Biochemist: The target is a HEPN domain-containing protein: MIKEFQYYINNNLVRKGSPDKIEAEALIKKAEGRIKFSIKTREINENTAPYIFEDIYECLREASQSLMSLKGYKPYSHEVIISFFKKFCNFEEQDVDTFNRYRILRNKTIYRGERVSSEKCKEALNFLVIFLPKIKKEFILQI

The starting binder is a nanobody, numbered sequentially: EVQLVESGGGLVQAGGSLRLSCVASGINIEDYMMAWYRQPPGNERDWVATILDDLTGYADSVKGRFTVSRDNAKNTLYLQMNSLEPEDTATYYCWDFDHRIWGQGTLVTVSS

Structure prediction before any mutation:
């Protein structure tokens, strides 16, 4: 269950520091690089899907974390990002819920060995094409 | 040097159509995730459409009316805008996610 953002501050799952534009720029650039050097360079099939899915998720996570860096927050867990979206961003609830479902799926692949089908990976790529521009809009507005 | 140049804007009546172009130099647009954003007068820039290879995505406000495409041989990104409404009035910008470069934009004005 996603808690209010203050819960994560009180429990040391996110740290508040000074806004860090250099880190934010580095994170957003790393996210963009995943598209160019990993996601676009491989066809999605049953063998590649788990690895491409991880890169899709990490692309979105790094872009999202760049927004946190612009406000000086450093998360120690990925679920903090969901709470950050709800407190500080104007994203549609459906998009935030979809990103959170991909966070949960990525955790299952790592800790339970759950397989990602090519169909699920293609769904995630379609989401990337819609959600990443919305994250980038928020990034542009804050710099 | 990377450069993006938008064109094709103008004055059109509601219900009309326009096609915007964005000619790129210094990069091959085929290699990148490209987008259209728009800035209504007195408002913030907002996302319109994105293209990555054959995948496209659209903001809800334009879905079904606008189509993004590219012509890799001409190194040009297009936005076909149909069934235009007064709320589509904005300066339209193309965007390269990798280089984070805007052009001057092209103004679209939709009158009643």
């Amino acid at each position: 269950m996603i808690k209010e953002f203050q819960y994560y501050i009180n429990n040391n799952l996110v740290r508040k520091g000074s806004p860090d534009k250099i880190e934010a720029e580095a994170l957003i650039k790393k996210a963009e690089g995943r598209i160019k050097f990993s996601i676009k360079t491989r066809e999605i099939n049953e063998n590649t899907a788990p690895y491409i899915f991880e890169d899709i998720y990490e692309c979105l996570r790094e872009a999202s974390q760049s927004l946190m860096s612009l406000k000086g927050y450093k998360p120690y867990s990925h679920e903090v990002i969901i709470s950050f979206f709800k407190k500080f961003c104007n994203f549609e609830e459906q998009d935030v819920d979809t990103f959170n479902r991909y966070r949960i799926l990525r955790n299952k692949t790592i800790y339970r060995g759950e397989r990602v089908s090519s169909e699920k990976c293609k769904e995630a790529l379609n989401f990337l094409v819609i959600f990443l521009p919305k994250i980038k809009k928020e990034f542009i507005l804050q710099i | 040097e990377v450069q993006l140049v938008e064109s094709g804007g103008g004055l059109v009546q509601a219900g009309g159509s326009l096609r915007l172009s964005c000619v790129a130099s210094g990069i091959n647009i085929e290699d990148y995730m490209m987008a259209w954003y728009r800035q209504p007068p007195g408002n913030e820039r907002d996302w319109v459409a994105t293209i990555l290879d054959d995948l496209t995505g659209y903001a809800d406000s334009v879905k079904g009316r606008f189509t993004v495409s590219r012509d890799n041989a001409k190194n040009t990104l297009y936005l076909q805008m149909n069934s235009l409404e007064p709320e589509d009035t904005a300066t339209y910008y193309c965007w390269d996610f990798d280089h984070r470069i805007w052009g001057q934009g092209t103004l679209v004005t939709v009158s009643s």

Structural biologist: All the structures and binding changes here are computed predictions, not measurements.

Biochemist: The first candidate changes the binder's aspartate 31 to glycine and arginine 100 to serine. What happens?

Structural biologist: Asp31 in CDR1 grazes target Lys40, while Arg100 in CDR3 forms salt bridges with target Glu25 and Glu32. The pair is predicted to improve binding, and this becomes the working design. Gly31's backbone hydrogen-bonds to Lys40, Ser100 hydrogen-bonds to Glu32, and binder Trp95 gains contact with target Lys136. Glycine's flexibility may help the loop settle, but neither mutation can be credited alone.

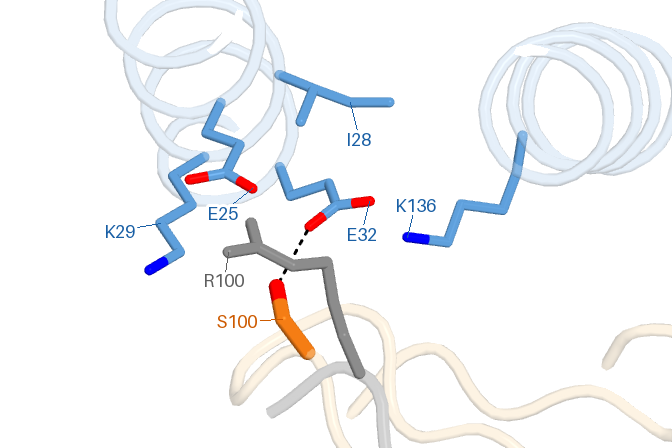
Arginine 100 to serine near target Glu25 and Glu32, with the old side chain gray, the new orange and target residues blue. These views use one predicted model apiece and draw its polar contacts as dashes; the discussion ignores those that don't recur across predictions.

Biochemist: What about phenylalanine 97 to isoleucine with aspartate 98 to glutamate?

Structural biologist: In CDR3, Phe97 lies against target Glu32, Leu132, Pro133 and Lys136, and Asp98 brushes target Lys36. Predicted binding is reduced. Ile97 adds a backbone hydrogen bond to Lys136 but loses Glu32 and Leu132, while Glu98 makes only glancing contacts. Isoleucine probably cannot cover what the ring does.

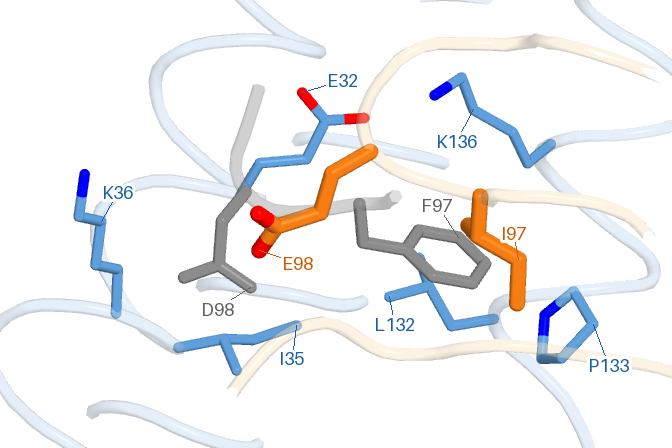
Phenylalanine 97 to isoleucine and aspartate 98 to glutamate, near target Glu32, Leu132 and Lys136.

Biochemist: And tryptophan 95 to isoleucine with phenylalanine 97 to aspartate?

Structural biologist: Both CDR3 rings rest on target Lys136, with Phe97 also covering the nonpolar patch beside it. The modelled interface deteriorates sharply, and the binder cannot be placed reliably. Removing two rings and bringing a charge to that patch are plausible causes.

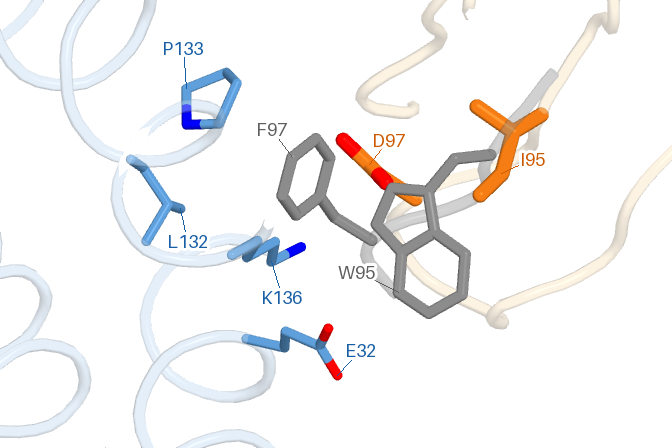
Tryptophan 95 to isoleucine and phenylalanine 97 to aspartate, near target Leu132, Pro133 and Lys136.

Biochemist: How do leucine 52 to phenylalanine and serine 100 to asparagine fare?

Structural biologist: Leu52 in CDR2 touches target Ile35 and Val129, and Ser100 bonds to target Glu32. This candidate scores far below the working design. Phe52 keeps both contacts and adds target Lys40, while Asn100 trades Glu32 for target Ile140. Framework contacts also rearrange, so the binder may be sitting in a poorer position.

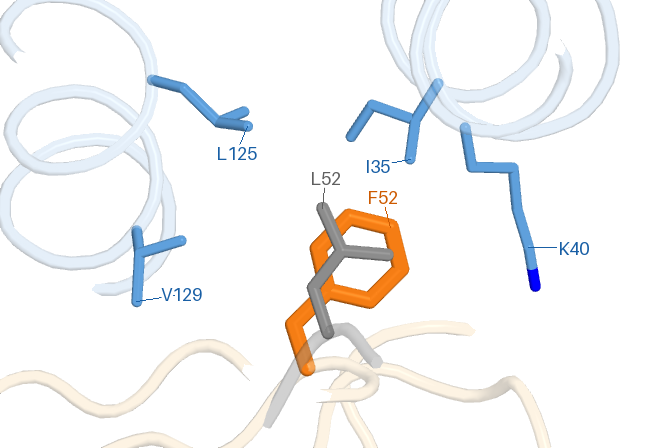
Leucine 52 to phenylalanine, near target Ile35, Lys40 and Val129.

Biochemist: What comes of glutamate 30 to tyrosine and glycine 31 to tryptophan?

Structural biologist: In CDR1, Glu30 has no stable partner, and Gly31's backbone bonds to target Lys40. These mutations are predicted to impair binding. Tyr30 takes over the backbone bond, and Trp31 leans on target Lys36. Binder Arg70 ends up near Lys40, where repulsion may offset the added packing.

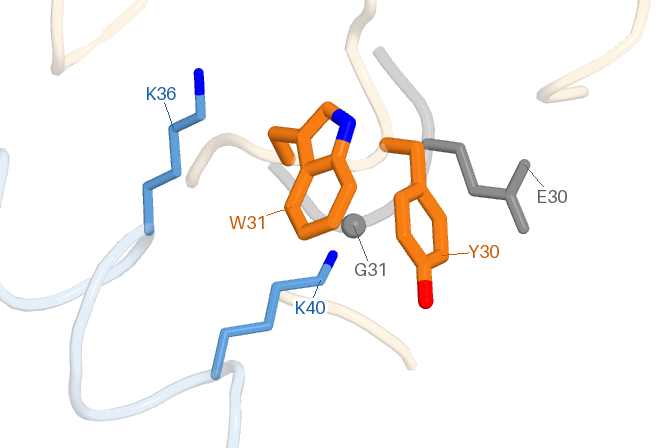
Glutamate 30 to tyrosine and glycine 31 to tryptophan, near target Lys36 and Lys40.

Biochemist: And glycine 57 to isoleucine with tryptophan 95 to glutamate?

Structural biologist: Gly57 in CDR2 skims target Val129 and Ile130, while Trp95 rests on target Lys136. Predicted binding is greatly reduced, with no dependable pose. Isoleucine may crowd the helix, and glutamate, despite its complementary charge, offers the lysine no broad face to lie against.

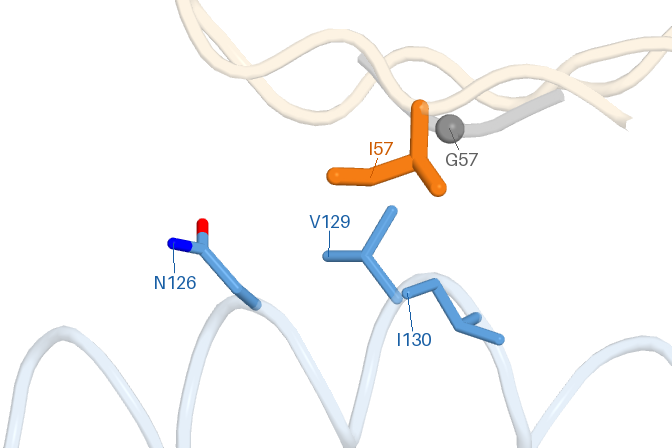
Glycine 57 to isoleucine, near target Asn126, Val129 and Ile130.

Biochemist: What about threonine 56 to phenylalanine and serine 100 to arginine?

Structural biologist: Thr56 in CDR2 just reaches target Val129, and Ser100 hydrogen-bonds to target Glu32. The modelled interface improves, so both mutations join the working design. The restored Arg100 forms a salt bridge with Glu32 and packs against target Lys29, though it nears the like charge of target Lys136. Binder Phe97 also gains target Ile35. Phe56 still only grazes Val129, so the contacts point toward arginine without isolating its effect.

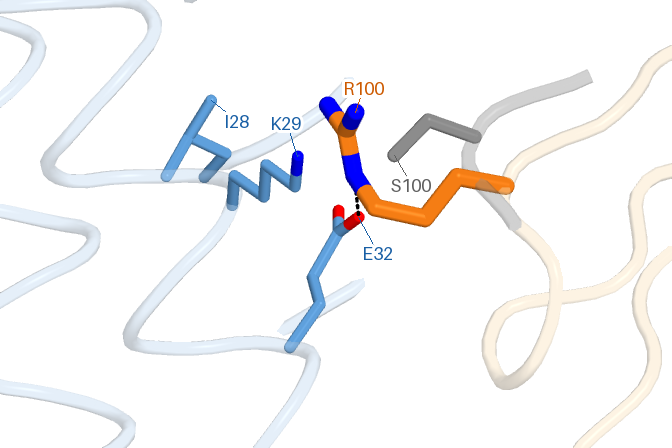
Serine 100 to arginine, near target Ile28, Lys29 and Glu32.

Biochemist: How about leucine 52 to arginine with tryptophan 95 to glutamine?

Structural biologist: Leu52 now touches target Lys40, Leu125 and Val129, and Trp95 still meets target Lys136. This candidate is predicted to bind much worse, and its placement is uncertain. Arginine probably suits neither the nonpolar residues nor Lys40, though losing the tryptophan could also explain the drop.

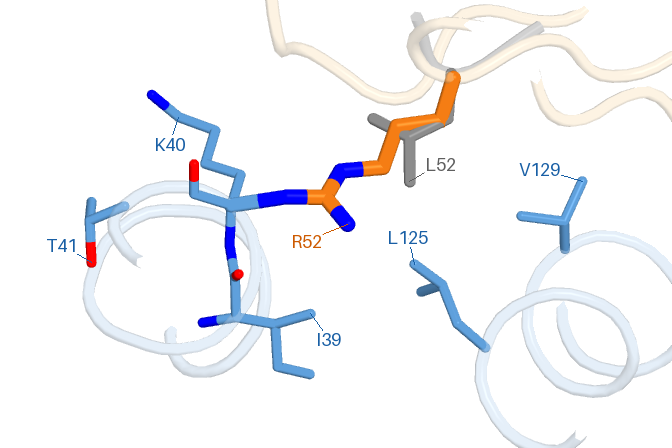
Leucine 52 to arginine, near target Lys40, Leu125 and Val129.

Biochemist: What do leucine 55 to glutamine and phenylalanine 97 to leucine do?

Structural biologist: Leu55 in CDR2 covers target Leu125 and Val129, while Phe97 spans target Glu32, Ile35, Leu132, Pro133 and Lys136. Predicted binding falls steeply. Gln55 retains only Leu125, and Leu97 only Pro133 and Lys136. New backbone hydrogen bonds, including one from Leu97 to Lys136, apparently cannot replace the lost packing.

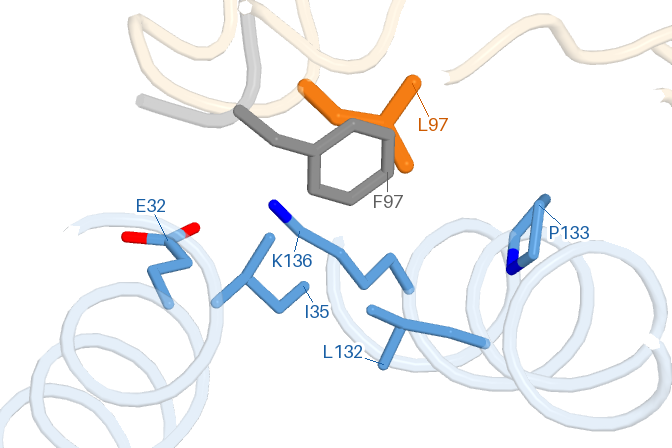
Phenylalanine 97 to leucine, near target Ile35, Leu132, Pro133 and Lys136.

Biochemist: And threonine 50 to isoleucine with phenylalanine 56 to proline?

Structural biologist: Thr50 in CDR2 sits against target Val129 and Pro133, and Phe56 brushes Val129. The pair scores far below the working design and yields no trustworthy pose. Isoleucine may be too bulky here, or proline may distort the loop.

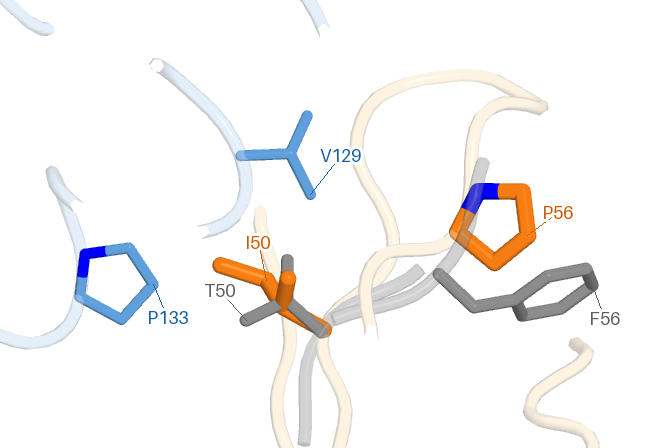
Threonine 50 to isoleucine and phenylalanine 56 to proline, near target Val129 and Pro133.

Biochemist: What about threonine 50 to phenylalanine with arginine 100 to tyrosine?

Structural biologist: Thr50 has those same partners, and Arg100 touches target Lys29 and pairs with target Glu32. The modelled interface deteriorates severely, leaving no reliable contacts to inspect. A ring may not fit in threonine's space, and tyrosine cannot supply the salt bridge.

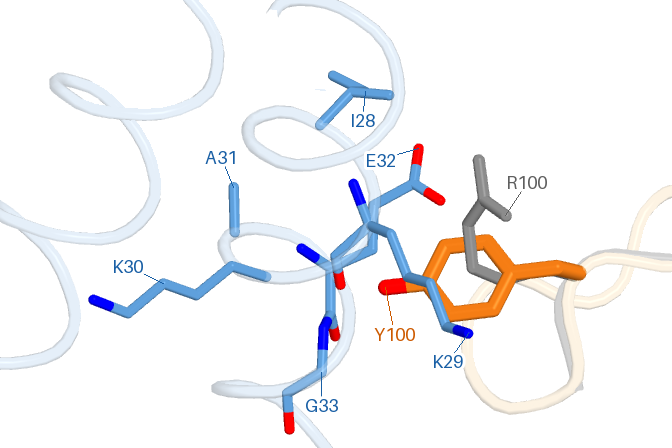
Arginine 100 to tyrosine, laid onto the working design's pose near target Lys29 and Glu32.

Biochemist: How do phenylalanine 56 to glutamate and glycine 57 to serine turn out?

Structural biologist: Both original residues lightly touch target Val129, and Gly57 also skims target Ile130. The candidate is predicted to bind worse. Glu56 finds no lasting partner. Ser57 contacts both target residues and hydrogen-bonds to Val129's backbone, but the binder's framework Trp47 loses Ile130. Even a small side chain at 57 may displace useful packing.

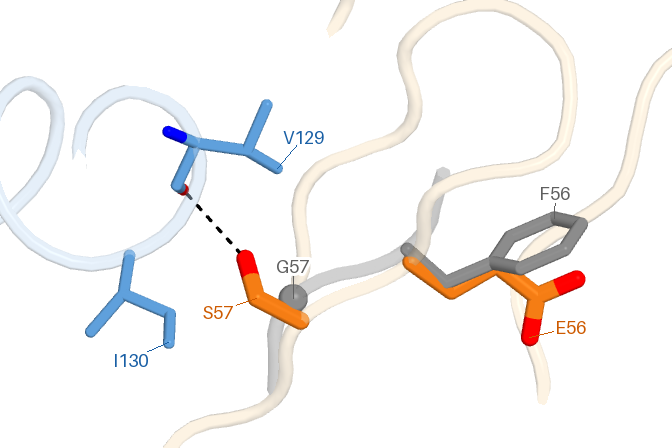
Phenylalanine 56 to glutamate and glycine 57 to serine, near target Val129 and Ile130.

Biochemist: And tyrosine 32 to histidine with aspartate 53 to asparagine?

Structural biologist: Tyr32 in CDR1 has no consistent contact in the working design, while Asp53 in CDR2 forms a salt bridge with target Lys40. Predicted binding is improved, and both mutations are kept. His32 grazes Lys40, and Asn53 has no stable partner. Binder Arg100 no longer lies close to target Lys136, which may ease repulsion, but the contacts do not clearly explain the gain.

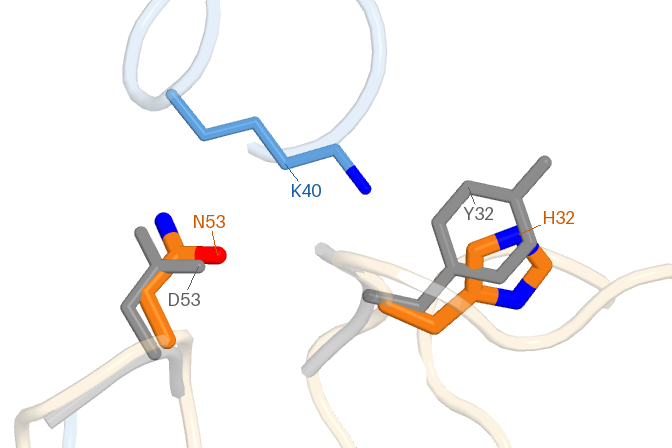
Tyrosine 32 to histidine and aspartate 53 to asparagine, near target Lys40.

Biochemist: What happens with aspartate 98 to glutamine and arginine 100 to tyrosine?

Structural biologist: Asp98 now lies against target Lys36 and forms a salt bridge with target Lys40, while Arg100 pairs with target Glu32. These mutations are predicted to impair binding substantially. Gln98 touches both lysines, and Tyr100 touches Glu32 and hydrogen-bonds to the backbone of target Lys29. Both salt bridges are gone, however, which is the likely cost.

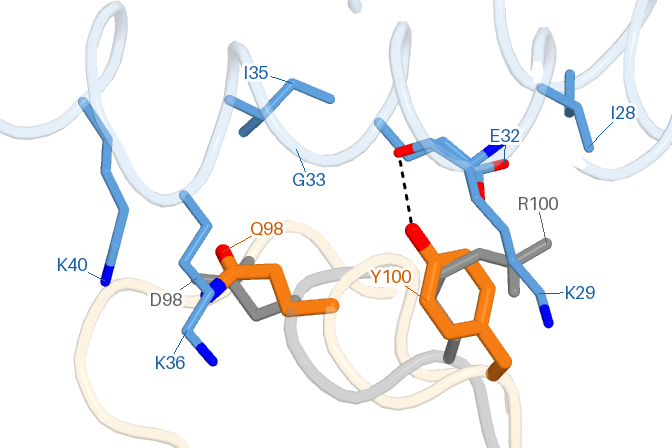
Aspartate 98 to glutamine and arginine 100 to tyrosine, near target Lys29, Glu32, Lys36 and Lys40.

Biochemist: What about aspartate 98 to leucine with arginine 100 to asparagine?

Structural biologist: The original residues make those same bridges to target Lys40 and Glu32. This candidate also scores far below the working design. Leu98 packs against target Ile35, Lys36 and Lys40, and Asn100 hydrogen-bonds to target Lys136, but binder Gly31 loses its bond to Lys40. Neutral contacts again seem a poor substitute for paired charges.

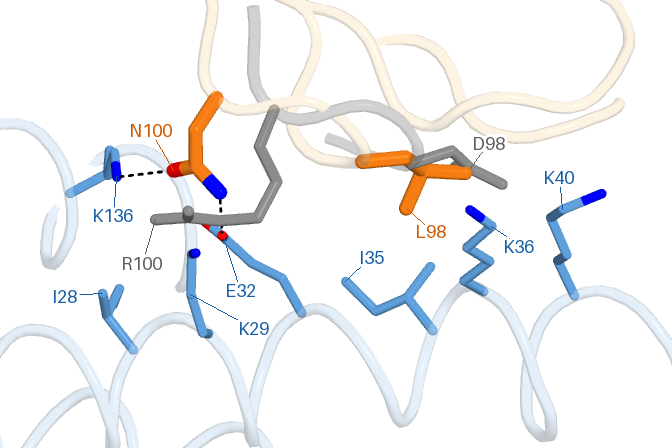
Aspartate 98 to leucine and arginine 100 to asparagine, near target Glu32, Lys40 and Lys136.

Biochemist: And leucine 55 to valine with phenylalanine 97 to tyrosine?

Structural biologist: Leu55 covers target Leu125 and Val129, and Phe97 meets target Glu32, Leu132, Pro133 and Lys136. Predicted binding is essentially unchanged, so the working design stays as it is. Val55 keeps both partners and adds target Asn126, while Tyr97 keeps all but Pro133. Preserving nonpolar and aromatic character probably makes the pair tolerable.

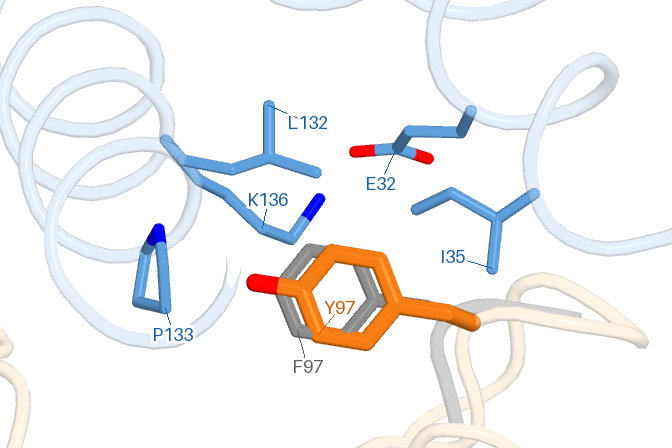
Phenylalanine 97 to tyrosine, near target Glu32, Leu132 and Lys136.

Biochemist: Which design comes out best overall?

Structural biologist: The one carrying aspartate 31 to glycine, tyrosine 32 to histidine, aspartate 53 to asparagine and threonine 56 to phenylalanine, with Arg100 restored. It is predicted to bind far better than the starting nanobody: EVQLVESGGGLVQAGGSLRLSCVASGINIEGHMMAWYRQPPGNERDWVATILNDLFGYADSVKGRFTVSRDNAKNTLYLQMNSLEPEDTATYYCWDFDHRIWGQGTLVTVSS

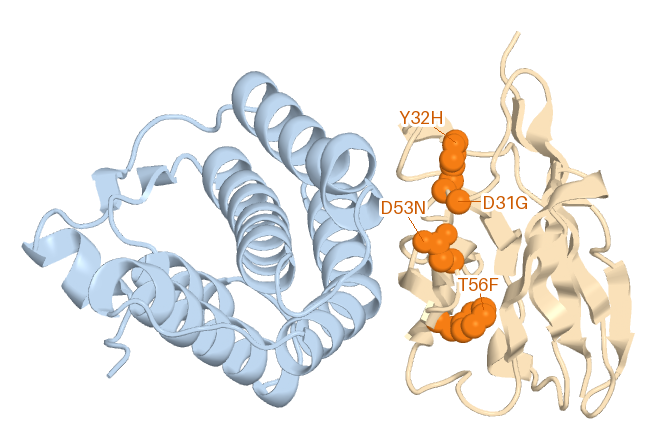
The final complex, with the target pale blue, the binder pale orange and side chains that differ from the start as orange spheres.

Biochemist: So what does this target want from a binder?

Structural biologist: The predictions favor close, largely nonpolar packing along the target's helical stretch from Leu125 to Leu141. Binder Met33, Thr50, Leu52 and Leu55 gather around target Val129, supported farther along by framework Tyr37, Trp47 and Trp102. In CDR3, they favor tryptophan at 95 and an aromatic ring at 97, both against target Lys136.

Around that core they favor complementary charges: binder Asp98 with target Lys40, binder Arg100 with target Glu32, and the unvaried binder Asp46 with target Lys137. Glycine appears to suit binder positions 31 and 57.

Because the mutations come in pairs, preferences at single positions remain inferences. With that caution, the predictions argue against adding bulk at binder positions 50, 52 or 57, removing the rings at 95 or 97, or neutralizing 98 and 100 together.